Researcher: The site on glutaredoxin poses a mixed chemical problem: acidic and greasy side chains share a helical surface, beside a strand with exposed backbone and a loop bearing arginine and histidine. One antibody Fv has to suit them all.

The target sequence is: MQPVEIYSSPLCGFCHAAKRLLKQKGVNFSEINVLAQPARKSEMLKRANGRHTVPQIFVGKTHVGGYDELSALERAGKLDALLGK

The starting Fv is: VH: EVQLQESGPSLVKPSQTLSLTCSVTGDSISNYYWSWIRKFPGNKLEYMGYIITLDVALYHPSLKSRISITRDTSKNQHYLQLSSVTTEDTATYYCANRGLSYWGEGTLVTVSA VL: DIVLTQSPATLSVTPGDSVSLSCRASQSISSYLHWYQQKSHESPRLLIKYASTRASGIPSRFSGSGSGTDFTLSINSVETEDFGMYFCQQSLGAIRTFGGGTKLEIK

Modeller: Every structure and binding effect here is inferred by computation, not observed. Numbering runs sequentially along each chain. Antibody residues are marked VH or VL, and the rest are the target's.

Researcher: Does VH R98D undermine what the starting design does well?

Modeller: No, it is predicted to build on it. In CDR-H3, VH Arg98 forms a salt bridge with Glu69 but sits near the like-charged Arg51. Aspartate pairs with Arg51 instead, probably helping by turning repulsion into attraction. VH Tyr32 also reaches Asn49, although VL Arg96 now lies near Arg51. This becomes the current lead.

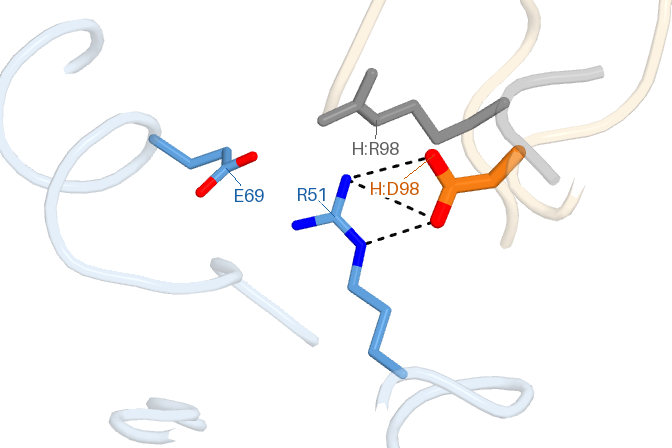
VH R98D with Arg51 and Glu69, showing the old side chain in gray, the new in orange and target residues in blue. Here and below, any dashes link polar atoms that lie close in one sampled model; the text goes by what most predictions agree on, which may be fewer bonds.

Researcher: VL Y32L+R96S would impair recognition. True?

Modeller: Not true; predicted recognition stays about steady. Leucine at VL 32, in CDR-L1, rests against Thr53 as tyrosine does. Serine at VL 96, in CDR-L3, removes the positive charge near Arg51 but finds no lasting contact. The lead is unchanged.

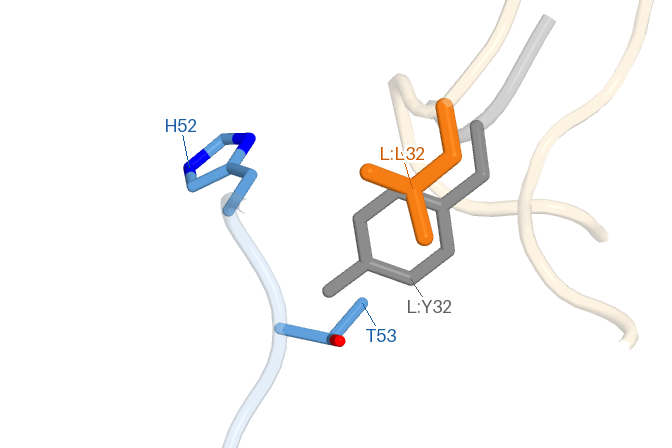
VL Y32L with His52 and Thr53.

Researcher: Does VL R96I lose or gain affinity?

Modeller: It loses a great deal of predicted affinity. Isoleucine also removes that charge without engaging the target, and VH Tyr33 loses contact with Arg51. Since the serine variant holds up, the trouble may be isoleucine's branched, greasy shape rather than the missing arginine.

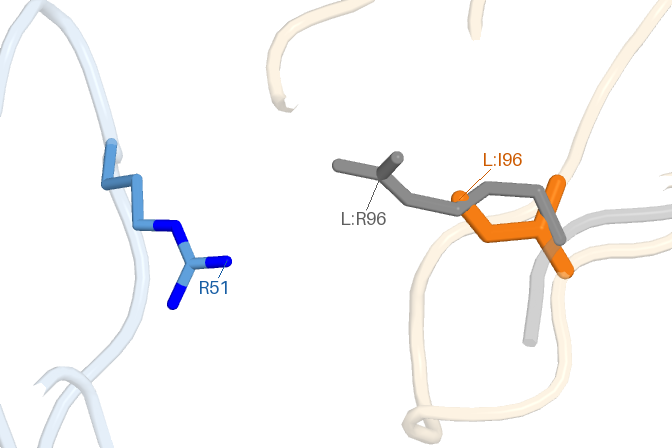
VL R96I with Arg51.

Researcher: Does VL Y32H undermine the current lead?

Modeller: No, it keeps pace in the predictions. Histidine's smaller ring retains Thr53 and also meets His52, without evident benefit. The lead keeps tyrosine.

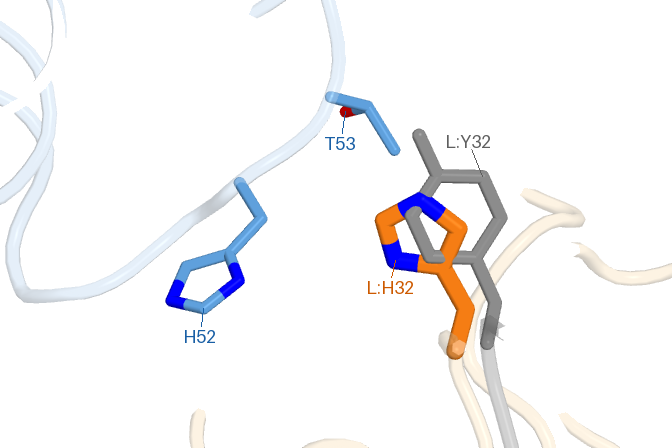
VL Y32H with His52 and Thr53.

Researcher: Is it true that VL Y50M would impair recognition?

Modeller: No, modelled recognition is about the same. In CDR-L2, VL Tyr50 hydrogen-bonds to the Gly50 backbone and lies against His52. Methionine keeps only the His52 contact, suggesting that the hydrogen bond is dispensable. The lead stays.

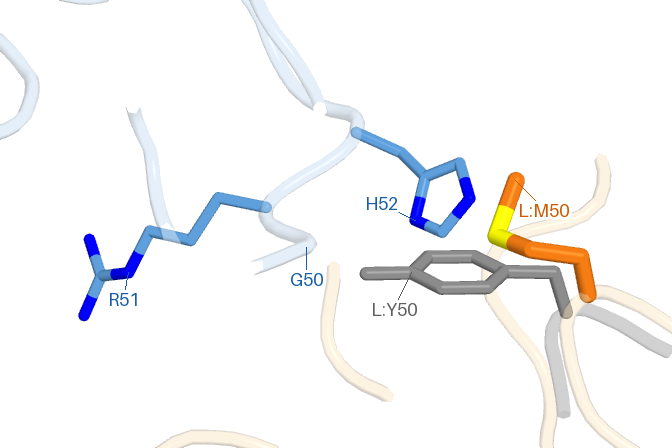
VL Y50M with Gly50, Arg51 and His52.

Researcher: Does affinity fall or rise with VH I52V?

Modeller: Predicted affinity falls sharply. VH Ile52, in CDR-H2, nestles against Glu69 and Leu73. Valine, one carbon shorter, only grazes Glu69. VH Thr53 also loses Leu73, and VH Leu54 no longer lies against Lys78, so isoleucine's reach seems to seat the whole loop.

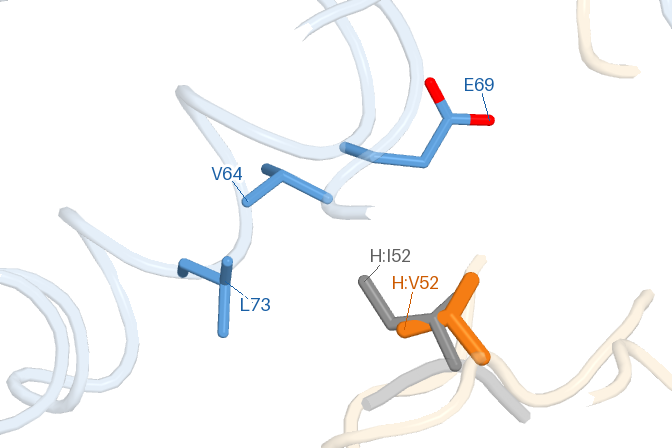
VH I52V with Val64, Glu69 and Leu73.

Researcher: Does VH Y50E+I52L+V56I+D98S undermine the lead?

Modeller: Yes, it is predicted to, and the Fv adopts a different pose. VH Glu50 and VH Ser98 turn to Arg75, giving up the bonds to Glu69 and Arg51 respectively. VH Leu52 trades Glu69 for Ala72, and VH Ile56 keeps Lys78 but leaves Ala72 and Leu73. A glutamate facing Glu69 could be repelled, but no single mutation can be blamed.

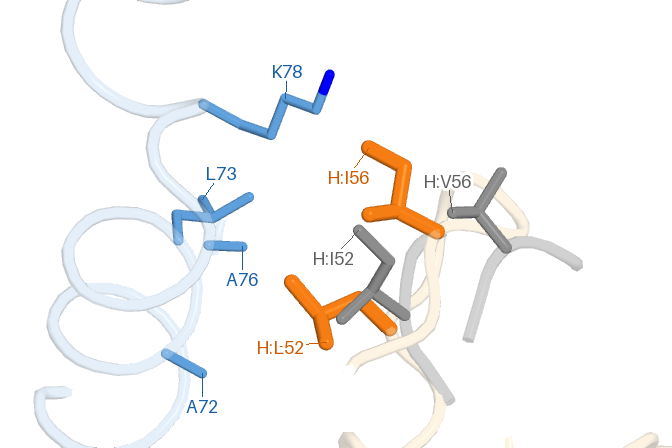
VH I52L and V56I with Ala72, Leu73, Ala76 and Lys78, the old binder laid onto the new pose.

Researcher: VH V56P would impair recognition. True?

Modeller: True, severely so in the prediction, which yields no reliable binding arrangement. VH Val56 covers Ala72, Leu73 and Lys78. Proline restricts the backbone and lacks an amide hydrogen, so it may distort CDR-H2.

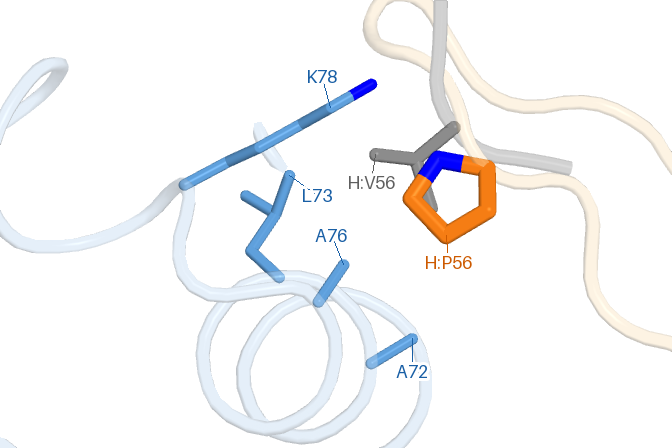
VH V56P with Ala72, Leu73, Ala76 and Lys78.

Researcher: Does VH Y33L+L54K with VL Y32I+Y50F lose or gain affinity?

Modeller: It loses heavily in the prediction, and its placement is uncertain. In the lead, VH Tyr33 hydrogen-bonds to the backbone of His63, Val64 and Gly65, which leucine's side chain cannot do. Lysine at VH 54 would bring positive charge beside Lys78. The VL mutations alter the contacts with Thr53 and Gly50. The effects cannot be separated.

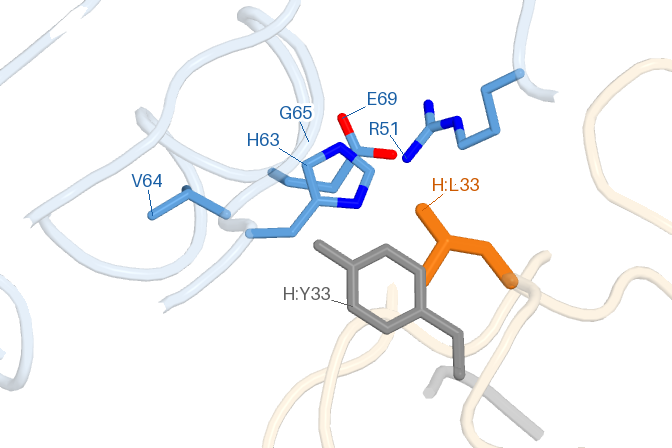
VH Y33L with Arg51, His63, Val64, Gly65 and Glu69.

Researcher: Does VL Y50R+A94S undermine the current lead?

Modeller: No, the prediction is that it improves on it. VL Arg50 exchanges the Gly50 backbone bond for a hydrogen bond to His52. In CDR-L3, VL Ser94 keeps alanine's contact with Asp68 and adds a hydrogen bond, as suits a small hydroxyl beside a carboxylate. Either could help, and both enter the lead.

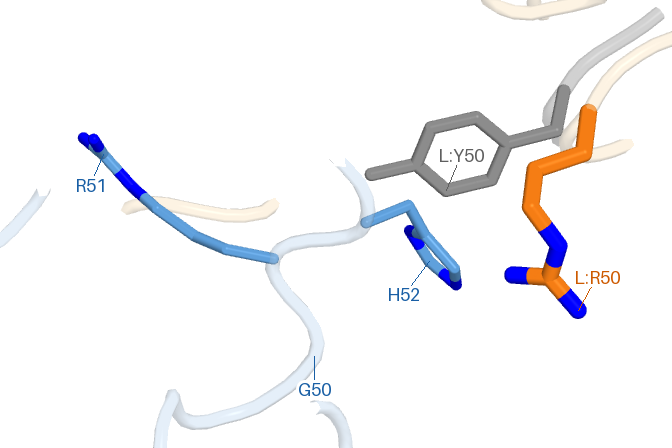
VL Y50R with Gly50, Arg51 and His52.

Researcher: Would VL R50K+S94Q impair recognition?

Modeller: Yes, predicted recognition is greatly impaired. VL Lys50 has no steady hold on His52, and the longer VL Gln94 touches Asp68 without hydrogen-bonding. VL Tyr32 also loses a bond to the His52 backbone. Charge and polarity are preserved, so geometry probably matters at one or both positions.

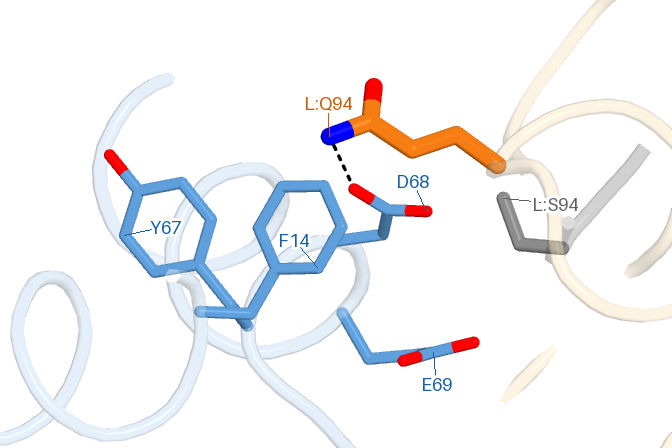
VL S94Q with Phe14, Tyr67, Asp68 and Glu69.

Researcher: Is affinity lost or gained with VH L54V+L58V?

Modeller: Much of the predicted affinity is lost. VH Leu54 spans Leu73, Lys78 and Leu82, whereas valine retains only Leu73. VH Leu58 covers Asp68, Glu69 and Ala72, whereas valine merely brushes Asp68 and Ala72. Nearby hydrogen bonds rearrange, and VH Thr53 slips off Thr62 and Leu73. The shorter side chains seem to leave the helical surface underfilled.

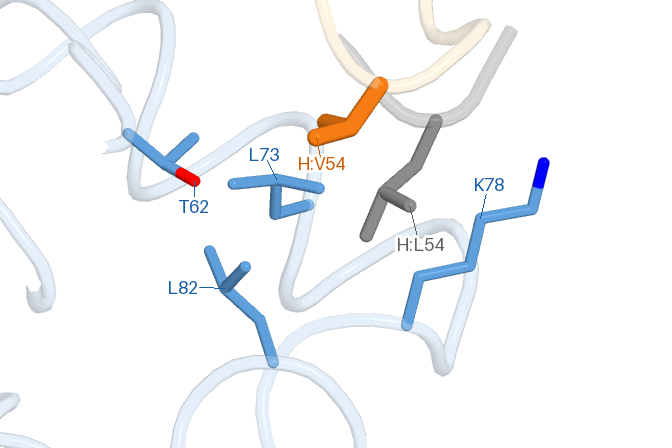
VH L54V with Thr62, Leu73, Lys78 and Leu82.

Researcher: Does VH Y50R+V56F undermine the lead?

Modeller: Yes, badly, with no dependable complex predicted. Arginine might seem a good partner for Glu69, but it replaces a tyrosine that both hydrogen-bonds to it and lies against it. Phenylalanine may be too bulky for valine's place by Ala72 and Leu73. Either could be responsible.

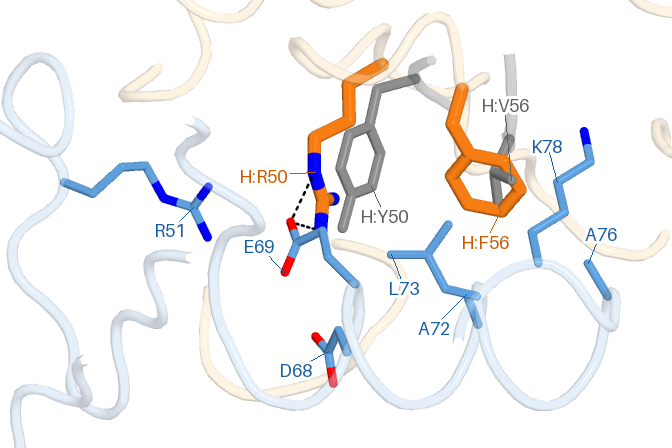
VH V56F and Y50R with Arg51, Asp68, Glu69, Ala72, Leu73, Ala76 and Lys78.

Researcher: VH Y33W would impair recognition. True?

Modeller: Not true; recognition is predicted to improve. In CDR-H1, VH Tyr33 touches Arg51 and hydrogen-bonds to the backbone of His63 and Val64. Tryptophan gives up those bonds but spreads across Arg51, His63, Val64, Gly65 and Glu69. The broader coverage apparently outweighs the loss, and this becomes the current lead.

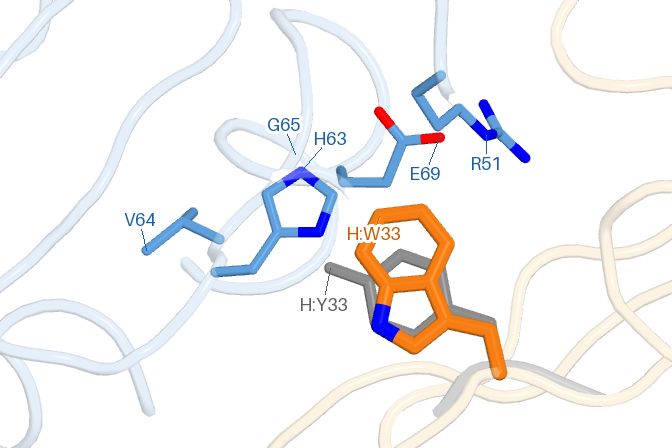
VH Y33W with Arg51, His63, Val64, Gly65 and Glu69.

Researcher: Does VH L54Y lose or gain affinity?

Modeller: Neither, as modelled. Tyrosine gives up Leu73 and the backbone hydrogen bond to Lys78, but lies along Lys78, Ala81 and Leu82. The trade looks even, and leucine stays.

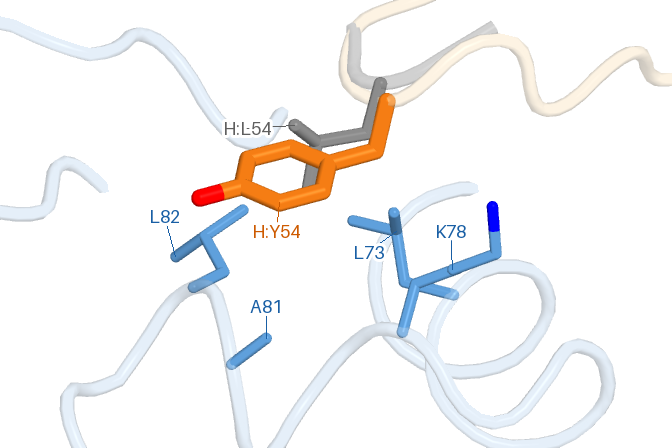
VH L54Y with Leu73, Lys78, Ala81 and Leu82.

Researcher: Does VH Y32L with VL Y32H+R50H+S91A undermine the current lead?

Modeller: No, it is predicted to build on it. VL Arg50 has no steady contact in the current lead, while histidine there lies against His52 and hydrogen-bonds to it. VL His32 keeps His52 and Thr53. VL Ala91 gives up serine's bond to His52, VH Leu32 scarcely reaches Asn49, and VH Thr53 loses Thr62. VL His50 is a plausible contributor, but it is not isolated. All four enter the lead.

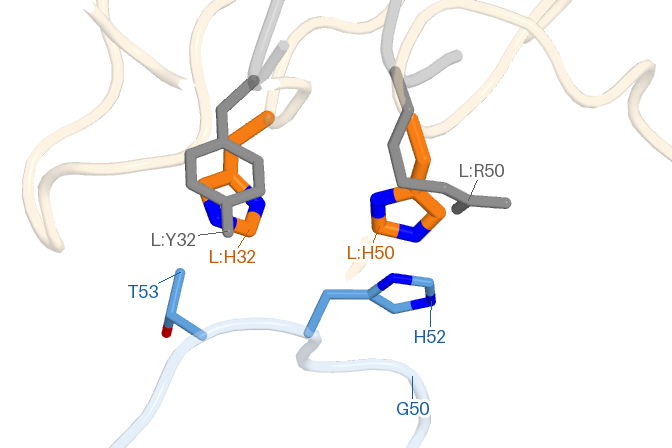
VL Y32H and R50H with Gly50, His52 and Thr53.

Researcher: Is it true that VH Y50I+L58V+D98S with VL H32M would impair recognition?

Modeller: True, and the predicted loss is large. VH Ile50 abandons Glu69, VH Val58 loses Asp68, and VH Ser98 swaps the Arg51 salt bridge for a backbone bond to Asn49. VH Ile52 also leaves Leu73, while VL Met32 preserves its contacts. New contacts from VH Trp33 to Asn49 and VL Ser94 to Glu69 apparently cannot offset the combined losses.

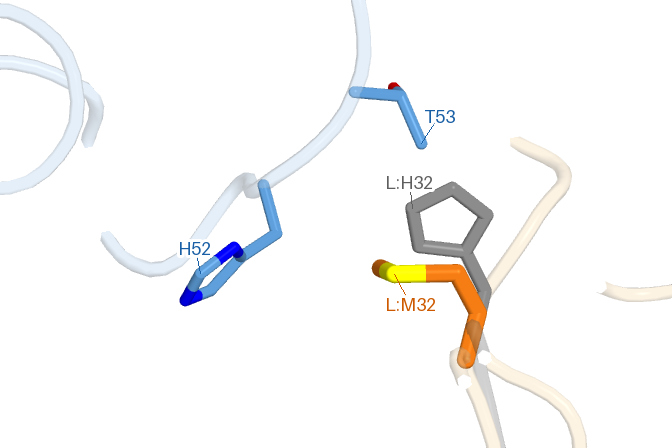
VL H32M with His52 and Thr53.

Researcher: Does VH I52N lose or gain affinity?

Modeller: It loses predicted affinity. Asparagine hydrogen-bonds to the Val64 backbone but gives up Glu69 and Leu73. VH Leu54 shifts from Lys78 toward Thr62 and Val64, and VH Val56 from Ala72 to Glu69. As with valine, losing isoleucine's fit seems to unseat the loop.

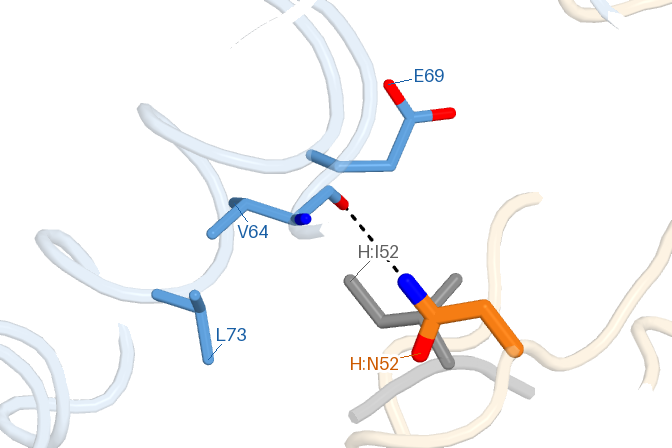
VH I52N with Val64, Glu69 and Leu73.

Researcher: Which design is best overall?

Modeller: The one carrying VH Y32L+Y33W+R98D and VL Y32H+Y50H+S91A+A94S. It is predicted to bind far better than the start, with a confidently modelled interface.

Its sequence is: VH: EVQLQESGPSLVKPSQTLSLTCSVTGDSISNLWWSWIRKFPGNKLEYMGYIITLDVALYHPSLKSRISITRDTSKNQHYLQLSSVTTEDTATYYCANDGLSYWGEGTLVTVSA VL: DIVLTQSPATLSVTPGDSVSLSCRASQSISSHLHWYQQKSHESPRLLIKHASTRASGIPSRFSGSGSGTDFTLSINSVETEDFGMYFCQQALGSIRTFGGGTKLEIK

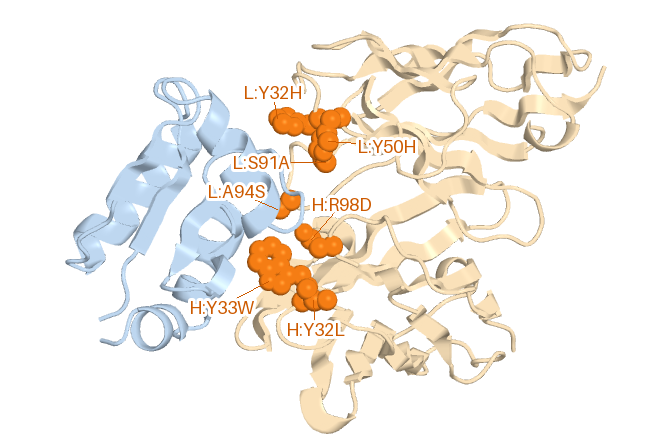
The final complex, with the target in pale blue, the binder in pale orange and side chains that differ from the start as orange spheres.

Researcher: What does this target want from a binder?

Modeller: The predictions favor close hydrophobic coverage of its helical surface by VH Ile52, Val56 and Leu58, with leucine or tyrosine at VH 54. They favor a broad tryptophan at VH 33 over the strand, and an aspartate at VH 98 facing Arg51. The best design also hydrogen-bonds to Glu69 through VH Tyr50, to Asp68 through VL Ser94 and to His52 through VL His50, though the evidence for these comes from combined mutations. VL 32 is comparatively tolerant.

They disfavor a shorter or polar side chain at VH 52, proline at VH 56 and isoleucine at VL 96. Combinations that shorten the VH leucines, replace VH Tyr50 or remove the Arg51 salt bridge also fare poorly, so those are best avoided.